The target is a putative sensory transduction regulator from Haloactinopolyspora alba.

Target sequence: MDADYTVEGGDVYGRWEQGIFQFSDLGERDAEPVLQVHGTWELVLPEDAYPQAALFCNEWNAVNAWPKAYAQIEEVEHVVGIFGETTVDLTAAPTAEQVELVVSQGIGTALLLFDAAAEAFPDARAIE

Starting antibody Fv, numbered sequentially along each chain: VH: EVQLVESGGGLVQPGGSLRLSCAASGFNISNYNIHWVRQAPGKGLEWVGLIEVSNGRTIYDPKFQDRATISADNSKNTAYLQMNSLRAEDTAVYYCAREFRYITKYWGQGTLVTVSS VL: DIQMTQSPSSLSASVGDRVTITCRASRDVRGMLNWYQQKPGKAPKVLIYYADRVLEGVPSRFSGSGSGTDYTLTISSLQPEDFATYYCLQSVQPPQTFGQGTKVEIK

Folding the sequences together gives this model.
């Protein structure tokens, strides 16, 4: 499936391996010409793993250019998620091919992040 | 414990309007997407729309877009569905649901709207 | 809009039977496909998300599979408490759309 397919009136979603991806055109909402590829790791960690997850993401960001990695507590569910985000500035009016390449790299590098997360956190589990 | 409670249903005349409430407890709605889904008696589920409460963005099924308004009041931790120009085919149980990880996972019990003369 | 066609619309089966429900989308839904169980008078309850992930706490006899346009919910050994209506839902793009439902009756 073509990852940069954009549907009018809403964001587009898709599953790739262990990640769920959201593709958003932020330009219409925020008056900024920005496209976002947001990856969510399918597994979650216990809430008390947040410091370790945050450190993992910080170390990832220190060594890797893509994606921006972050951890977030889901307070109600008492779990920690790990996310990878790539944002494309459209101000220079890139070609559709250039956008597709960046989107593909955003997906691919987020999947590498999630593989690394699975190795670092073998106790991660499906959502309850 | 995530809870959603719909209210505001009841008997309405054709052409009328009503506002349904979705009161949330156990979480702050300002951080989540809230969906509205309905089900006519003996029929299947039908998605009406959603609100991204964090930014106020709403998305509707086009068939409702001209007469439905979804909103939220963060101070009351409540989302709303306003329906206008009601018809007999709008008779349904209306559910609200909170999204988690792009999944409509937490549902209220529903509130019945009956449109009848 | 993406149309979701479920089959069968109803079925009757014995305890212990393997039950299969299919959901076909009018276009690729990219694994953004959930399965819900609804019992009379109750709200729907999600069983399977992302096509094949089973929610923790859901009995292991439930499984999901599929990709692209074709998805399947399987109950490997039907139990009396599985009497319900089952719905698929695509969430690849708005408007989100449900299948018409499959009513499972236990004999």
């Amino acid at each position: 499936m073509d990852a940069d397919y954009t549907v009018e009136g809403g964001d587009v979603y898709g599953r790739w391996e262990q990640g769920i991806f959201q593709f958003s055109d932020l330009g219409e909402r925020d008056a900024e010409p920005v496209l976002q590829v947001h990856g969510t790791w399918e597994l979650v960690l216990p809430e008390d793993a947040y410091p370790q997850a945050a450190l993992f993401c910080n170390e990832w960001n220190a060594v890797n250019a893509w994606p921006k990695a972050y951890a977030q507590i889901e307070e109600v569910e008492h779990v920690v998620g790990i996310f990878g985000e790539t944002t494309v500035d459209l101000t220079a009016a890139p070609t559709a091919e250039q956008v597709e390449l960046v989107v593909s790299q955003g997906i691919g590098t987020a999947l590498l992040l999630f593989d690394a997360a699975a190795e670092a956190f073998p106790d991660a589990r499906a959502i309850e | 414990e995530v809870q959603l409670v719909e209210s505001g249903g009841g008997l309405v005349q054709p052409g009328g309007s009503l506002r349904l409430s979705c009161a949330a407890s156990g979480f702050n709605i300002s951080n989540y997407n809230i969906h509205w889904v309905r089900q006519a008696p003996g029929k299947g589920l039908e998605w009406v729309g959603l609100i991204e409460v964090s930014n106020g963005r709403t998305i509707y099924d086009p068939k409702f877009q001209d007469r439905a308004t979804i909103s939220a009041d963060n101070s009351k931790n409540t989302a709303y569905l306003q329906m206008n120009s009601l018809r007999a085919e709008d008779t349904a149980v209306y559910y609200c649901a909170r999204e988690f990880r792009y999944i409509t996972k937490y549902w209220g019990q529903g509130t019945l709207v009956t449109v009848s003369s | 809009d993406i149309q979701m066609t479920q089959s069968p619309s109803s079925l009757s089966a014995s305890v212990g039977d393997r039950v299969t429900i299919t959901c076909r989308a009018s276009r690729d839904v990219r694994g953004m496909l959930n399965w819900y169980q609804q019992k009379p008078g109750k709200a729907p309850k999600v069983l399977i998300y992302y096509a094949d992930r089973v929610l923790e706490g859901v009995p292991s006899r439930f499984s999901g599979s599929g990709s692209g346009t074709d998805y399947t919910l399987t109950i490997s050994s039907l139990q009396p408490e599985d009497f319900a209506t089952y719905y698929c839902l695509q969430s690849v793009q708005p408007p989100q759309t449900f299948g018409q439902g499959t009513k499972v009756e236990i004999k």

All structures and shifts in binding described here are computed predictions, and none has been confirmed by measurement.

## Variant 1: light Met32Arg

In terms of predicted binding, light Met32Arg makes the binder far inferior to the running best, here the starting design. Methionine lies against target Tyr13, Gly14, Arg15 and Ile20. The variant cannot be placed reliably on the target, so its contacts are unknown. A charged group is probably hard to accommodate where a flexible, nonpolar side chain fits.

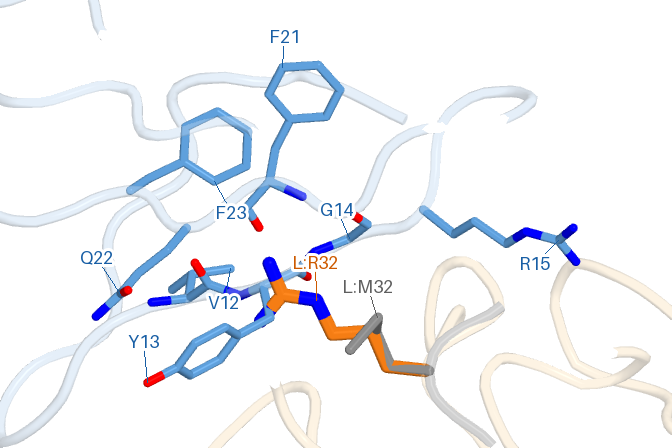
Light Met32Arg overlaid on the earlier pose, with the old side chain gray, the new one orange, and target residues including Tyr13, Gly14 and Arg15 blue. Here and below, any dashes link polar atoms that lie close in one sampled model; the description keeps to bonds found in a majority of the models.

## Variant 2: light Tyr50Leu

Predicted affinity stays about level with light Tyr50Leu, and the change is not kept. Leucine preserves the backbone hydrogen bond to target Arg15 and the packing against Arg15 and Ile20. Contact with target Glu42 disappears, as does the hydrogen bond from light Tyr49 to the backbone of target Ile127. Neither appears essential.

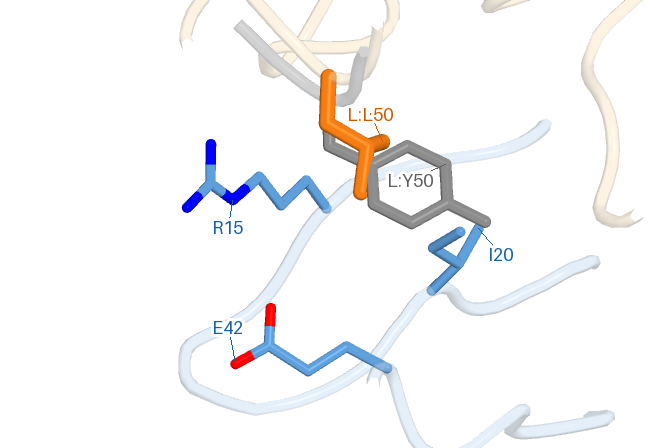
Light Tyr50Leu beside target Arg15, Ile20 and Glu42.

## Variant 3: light Tyr49Leu/Tyr50Phe/Leu55Lys

The interface after light Tyr49Leu/Tyr50Phe/Leu55Lys is predicted to be less stable. Phe50 keeps the same contacts as the tolerated Leu50. However, Leu49 gives up tyrosine's packing and hydrogen bond with target Ile127, and Lys55 only grazes target Glu128, where leucine rests against both residues. A looser hold on the target's C-terminus is a likely cause, although no single change is isolated.

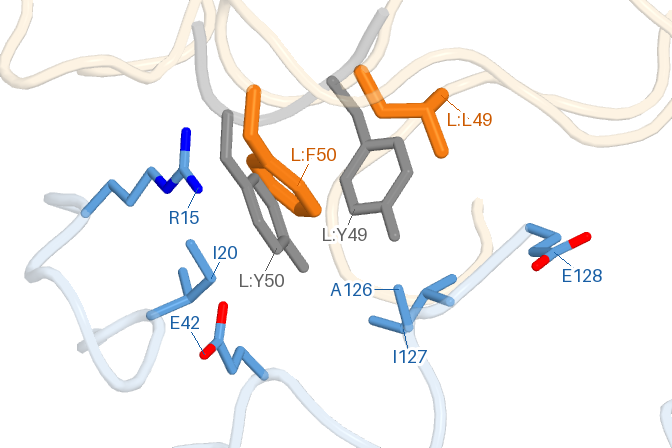
Light Tyr50Phe and Tyr49Leu with target Arg15, Ile20, Glu42 and Ala126 to Glu128.

## Variant 4: light Leu55Tyr

The light Leu55Tyr variant roughly matches the running best in computed affinity and is set aside. Tyrosine, like leucine, lies against target Ile127 and Glu128. The site seems to have room for a ring but offers it no new partner.

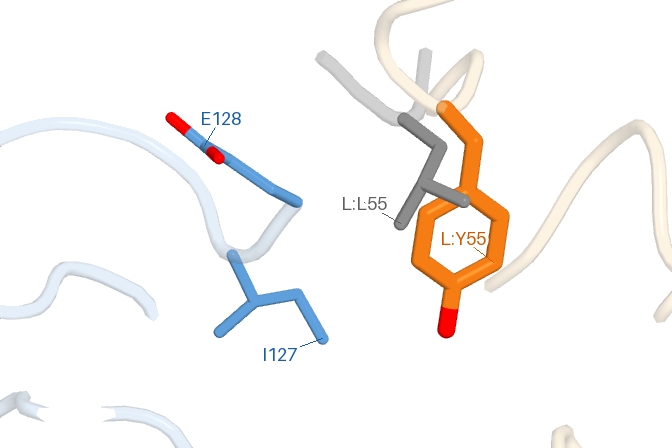
Light Leu55Tyr beside target Ile127 and Glu128.

## Variant 5: light Arg30Leu

Light Arg30Leu has essentially no effect on predicted binding, so arginine stays. Leucine retains the contact with target Gly14 and the backbone-to-backbone hydrogen bond with Arg15, but loses Trp16. Other light-chain residues gain contacts with target Asp4 and Tyr5, without net benefit. The positive charge appears dispensable, as is reasonable for a residue that bonds through its main chain.

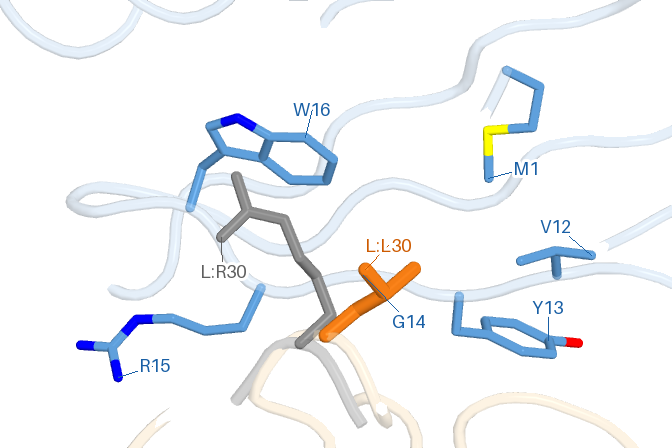
Light Arg30Leu with target Met1 and Val12 to Trp16.

## Variant 6: heavy Arg101Met

Once heavy Arg101Met is introduced, the antibody is expected to be a weaker binder. Arginine rests on target Thr40 and hydrogen-bonds to the backbone of Trp41, whereas methionine touches Ile127 instead. Its side chain cannot donate that bond, which may explain the loss. New contacts between heavy Tyr32 and target Glu74 do not make up the difference.

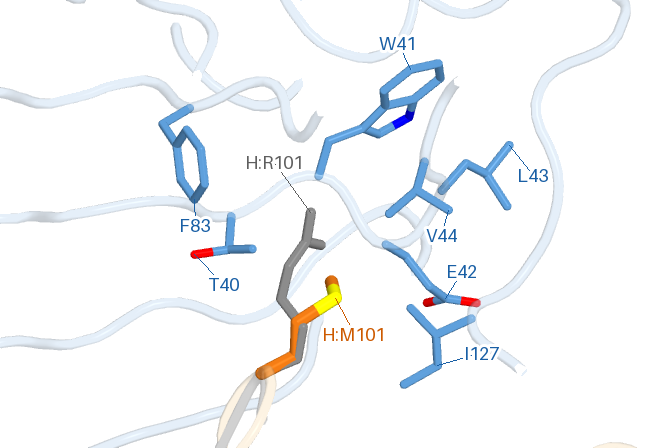
Heavy Arg101Met with target Thr40 to Val44, Phe83 and Ile127.

## Variant 7: heavy Phe100Lys

For binding the target, heavy Phe100Lys is predicted to be far inferior to the running best. Phenylalanine sits against target Glu74, Glu77 and Ile127, while the lysine variant yields no trustworthy model of the complex. Two glutamates might seem to invite a positive charge, but the result suggests that the broad packing surface of a ring matters more.

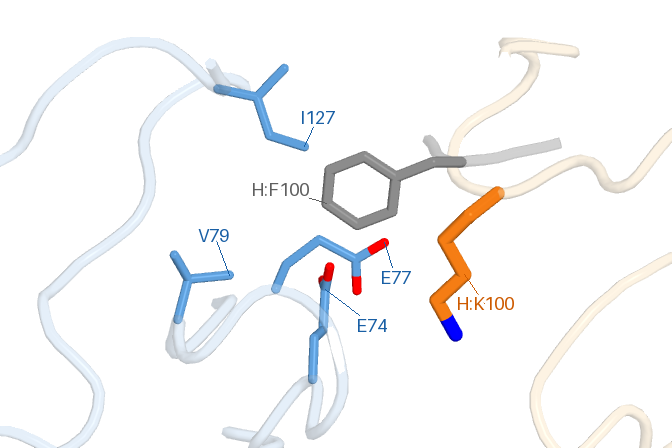
Heavy Phe100Lys with target Glu74, Glu77, Val79 and Ile127.

## Variant 8: heavy Arg57Lys

With heavy Arg57Lys, computed affinity is about flat, and the running best stands. Both side chains form a salt bridge with target Asp11. Lysine loses the packing against target Arg29 but also avoids its like charge. These effects may cancel, or both may be minor beside the salt bridge.

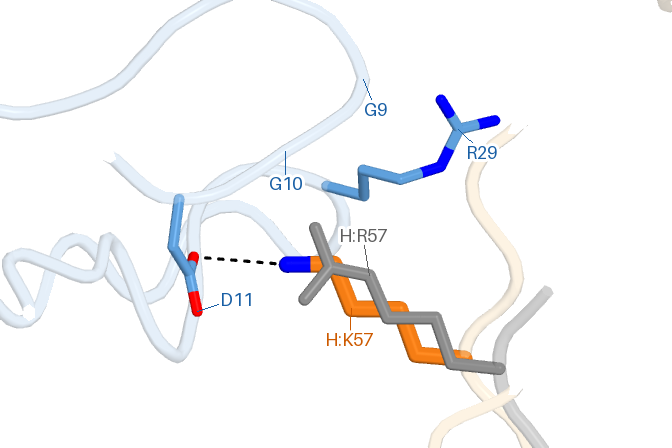
Heavy Arg57Lys with target Gly9, Gly10, Asp11 and Arg29.

## Variant 9: light Arg30Ile/Tyr49Glu/Ser91Val

After light Arg30Ile/Tyr49Glu/Ser91Val, the modelled interface is much less stable, and no dependable binding arrangement emerges. In the running best, Arg30 contacts target Gly14 to Trp16, Tyr49 holds target Ile127, and Ser91 just brushes target Tyr13. Replacing a ring with a carboxylate near the target's acidic C-terminus could be costly, but either of the other changes may contribute.

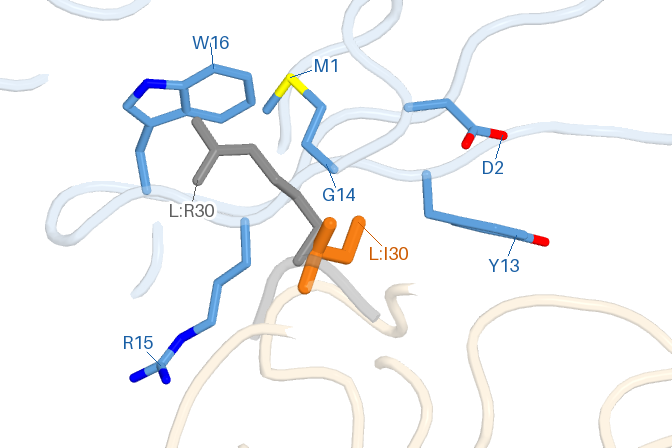
Light Arg30Ile with target Met1, Asp2 and Tyr13 to Trp16.

## Variant 10: heavy Lys105Thr

The heavy Lys105Thr variant has lower predicted affinity than the running best. Lysine hydrogen-bonds to the backbone of target Glu128, whereas threonine makes no lasting contact, probably because it is too short. Neighbouring heavy Tyr106 also loses its hydrogen bond to target Glu77.

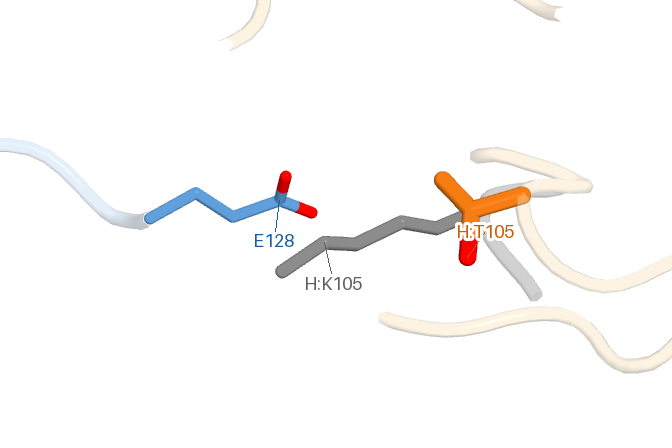
Heavy Lys105Thr beside target Glu128.

## Variant 11: light Arg30Lys/Leu55Pro/Gln93Asp

Light Arg30Lys/Leu55Pro/Gln93Asp weakens predicted binding. Lys30 keeps the backbone bond with target Arg15 but no longer lies against Gly14 and Trp16. Pro55 scarcely reaches leucine's partners, target Ile127 and Glu128. Asp93, like glutamine, only skims target Asp11, but brings a like charge near it. Lost packing and repulsion are both plausible causes, and this variant cannot separate them.

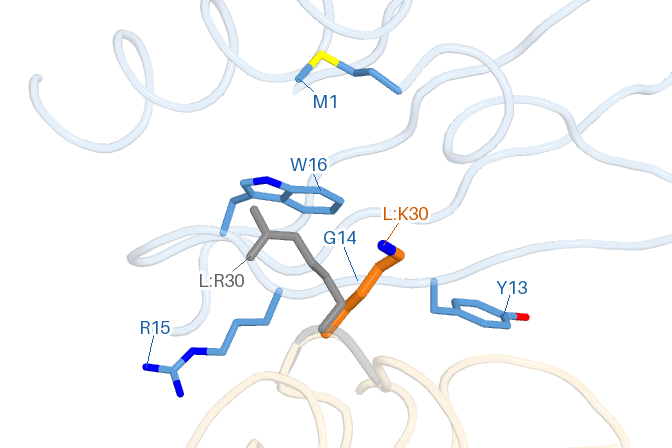
Light Arg30Lys with target Met1 and Tyr13 to Trp16.

## Variant 12: light Arg30Phe

With light Arg30Phe in place, binding is predicted to be neither tighter nor weaker, and the starting design remains the running best. Phenylalanine keeps the backbone bond with target Arg15 and the contact with Trp16, and trades Gly14 for Met1 and Tyr5. Meanwhile, light Tyr50 loses packing against target Arg15 and Glu42, which may offset any gain.

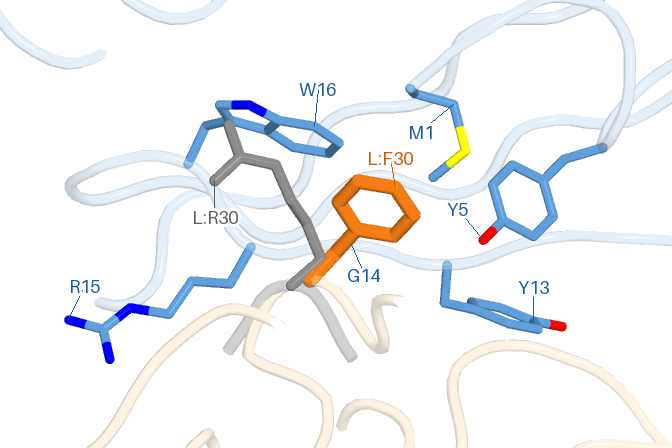
Light Arg30Phe with target Met1, Tyr5 and Tyr13 to Trp16.

## Variant 13: light Val92Gln

In terms of predicted binding, light Val92Gln makes the binder superior to the running best, and it is carried forward. Valine pairs with target Tyr13 through a backbone-to-backbone hydrogen bond. Glutamine keeps this and adds a second bond from its side-chain amide to the Tyr13 backbone. Heavy Ile59 also settles against target Gly9 and Gly10, and light Pro94 against target Val7. The benefit may come from the extra bond, the closer fit along this target loop, or both.

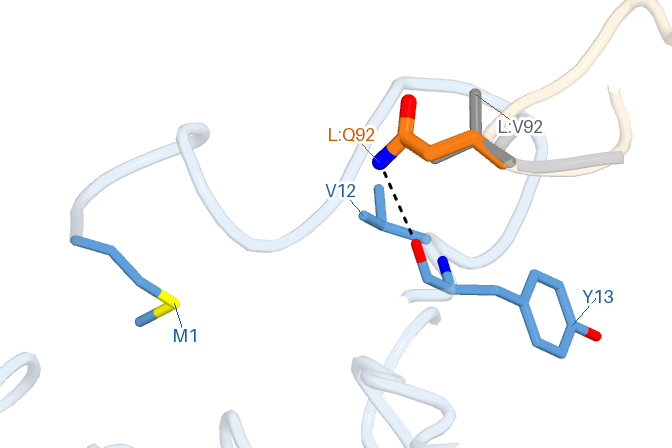
Light Val92Gln with target Met1, Val12 and Tyr13.

## Variant 14: heavy Phe100Tyr

Heavy Phe100Tyr raises computed affinity and joins light Val92Gln in the running best. The ring still lies against target Glu74, Glu77 and Ile127, and the added hydroxyl hydrogen-bonds to Glu74. This apparently outweighs losses elsewhere, including the contact of heavy Arg101 with target Thr40. Unlike lysine, tyrosine offers the glutamate a polar partner while preserving the aromatic packing.

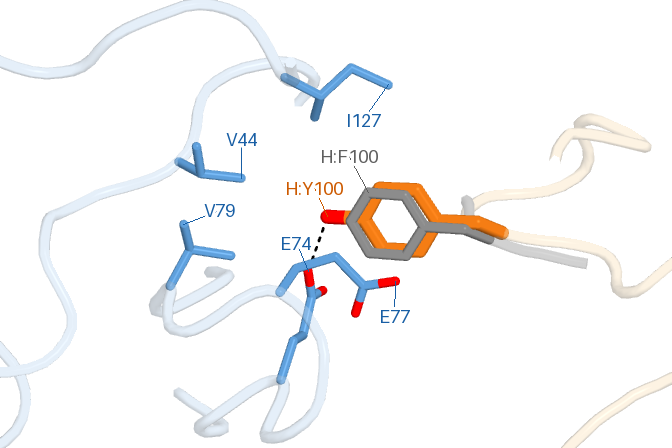
Heavy Phe100Tyr with target Val44, Glu74, Glu77, Val79 and Ile127.

## Variant 15: light Tyr50Ile

The interface after light Tyr50Ile is predicted to be about as stable as before, so tyrosine stays. Isoleucine retains the backbone bond to target Arg15 and the contact with Ile20, and restores packing against Arg15 that the running best lacks. Together with the leucine variant, this suggests that a bulky aliphatic side chain serves as well as a ring here.

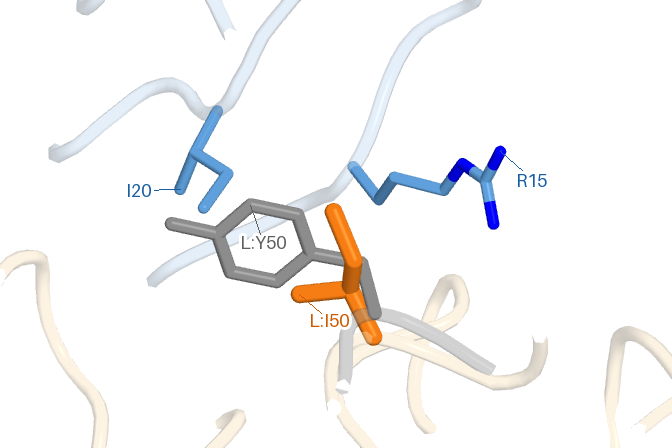
Light Tyr50Ile beside target Arg15 and Ile20.

## Variant 16: heavy Tyr102His/Tyr106Lys, light Arg30Trp

The variant combining heavy Tyr102His/Tyr106Lys with light Arg30Trp has higher predicted affinity than the running best, and all three changes are kept. Light Trp30 retains the backbone bond with target Arg15 and the contact with Gly14. It leaves target Trp16 and spreads across Asp4, Tyr5, Val12 and Phe23.

Heavy His102 still touches target Tyr13, but loses tyrosine's packing against Ile20 and Gln22 and its hydrogen bonds to Gln22, His38 and Thr40. Heavy Lys106 gives up the bond to target Glu77 and finds no steady partner, and light Gln92 loses its side-chain bond. Elsewhere, heavy Phe27, Tyr32 and Arg98 gather around target Val76. Added packing there and around the large indole ring plausibly outweighs the lost hydrogen bonds, but none of the three changes is tested alone.

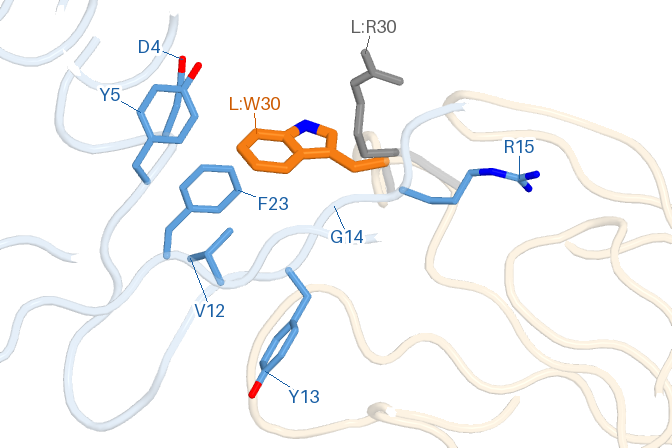
Light Arg30Trp with target Asp4, Tyr5, Val12 to Arg15 and Phe23.

## The resulting design

The best design overall carries heavy Phe100Tyr/Tyr102His/Tyr106Lys and light Arg30Trp/Val92Gln. It is predicted to bind far better than the starting design, and its interface is modelled with confidence.

Final sequence: VH: EVQLVESGGGLVQPGGSLRLSCAASGFNISNYNIHWVRQAPGKGLEWVGLIEVSNGRTIYDPKFQDRATISADNSKNTAYLQMNSLRAEDTAVYYCAREYRHITKKWGQGTLVTVSS VL: DIQMTQSPSSLSASVGDRVTITCRASRDVWGMLNWYQQKPGKAPKVLIYYADRVLEGVPSRFSGSGSGTDYTLTISSLQPEDFATYYCLQSQQPPQTFGQGTKVEIK

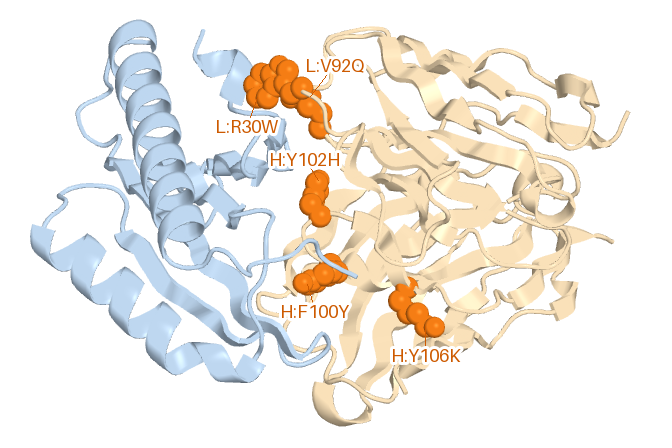
The whole final complex, with the target pale blue, the binder pale orange and the side chains that differ from the start as orange spheres.

## What the target wants from a binder

On the heavy chain, the predictions favor an aromatic ring at 100, preferably tyrosine, which can also bond to target Glu74. They favor long hydrogen-bond donors at 101 and 105, where arginine and lysine reach the backbones of target Trp41 and Glu128. At heavy 57, either arginine or lysine can pair with target Asp11.

On the light chain, they favor methionine at 32 and glutamine at 92, both along the target strand containing Tyr13. Light 30 bonds to that strand through its backbone and accepts several nonpolar side chains. Tryptophan reaches the widest patch, although its benefit is seen only in combination. Light 50 accepts tyrosine, leucine or isoleucine. Against the target's C-terminus, the favored designs keep light Tyr49, with leucine or tyrosine at light 55.

The changes most clearly to avoid put a positive charge in place of packing at light 32 or heavy 100, even where acidic target residues lie nearby. The predictions also disfavor removing the long donors at heavy 101 and 105, and combinations that strip contact from target Ile127 and Glu128.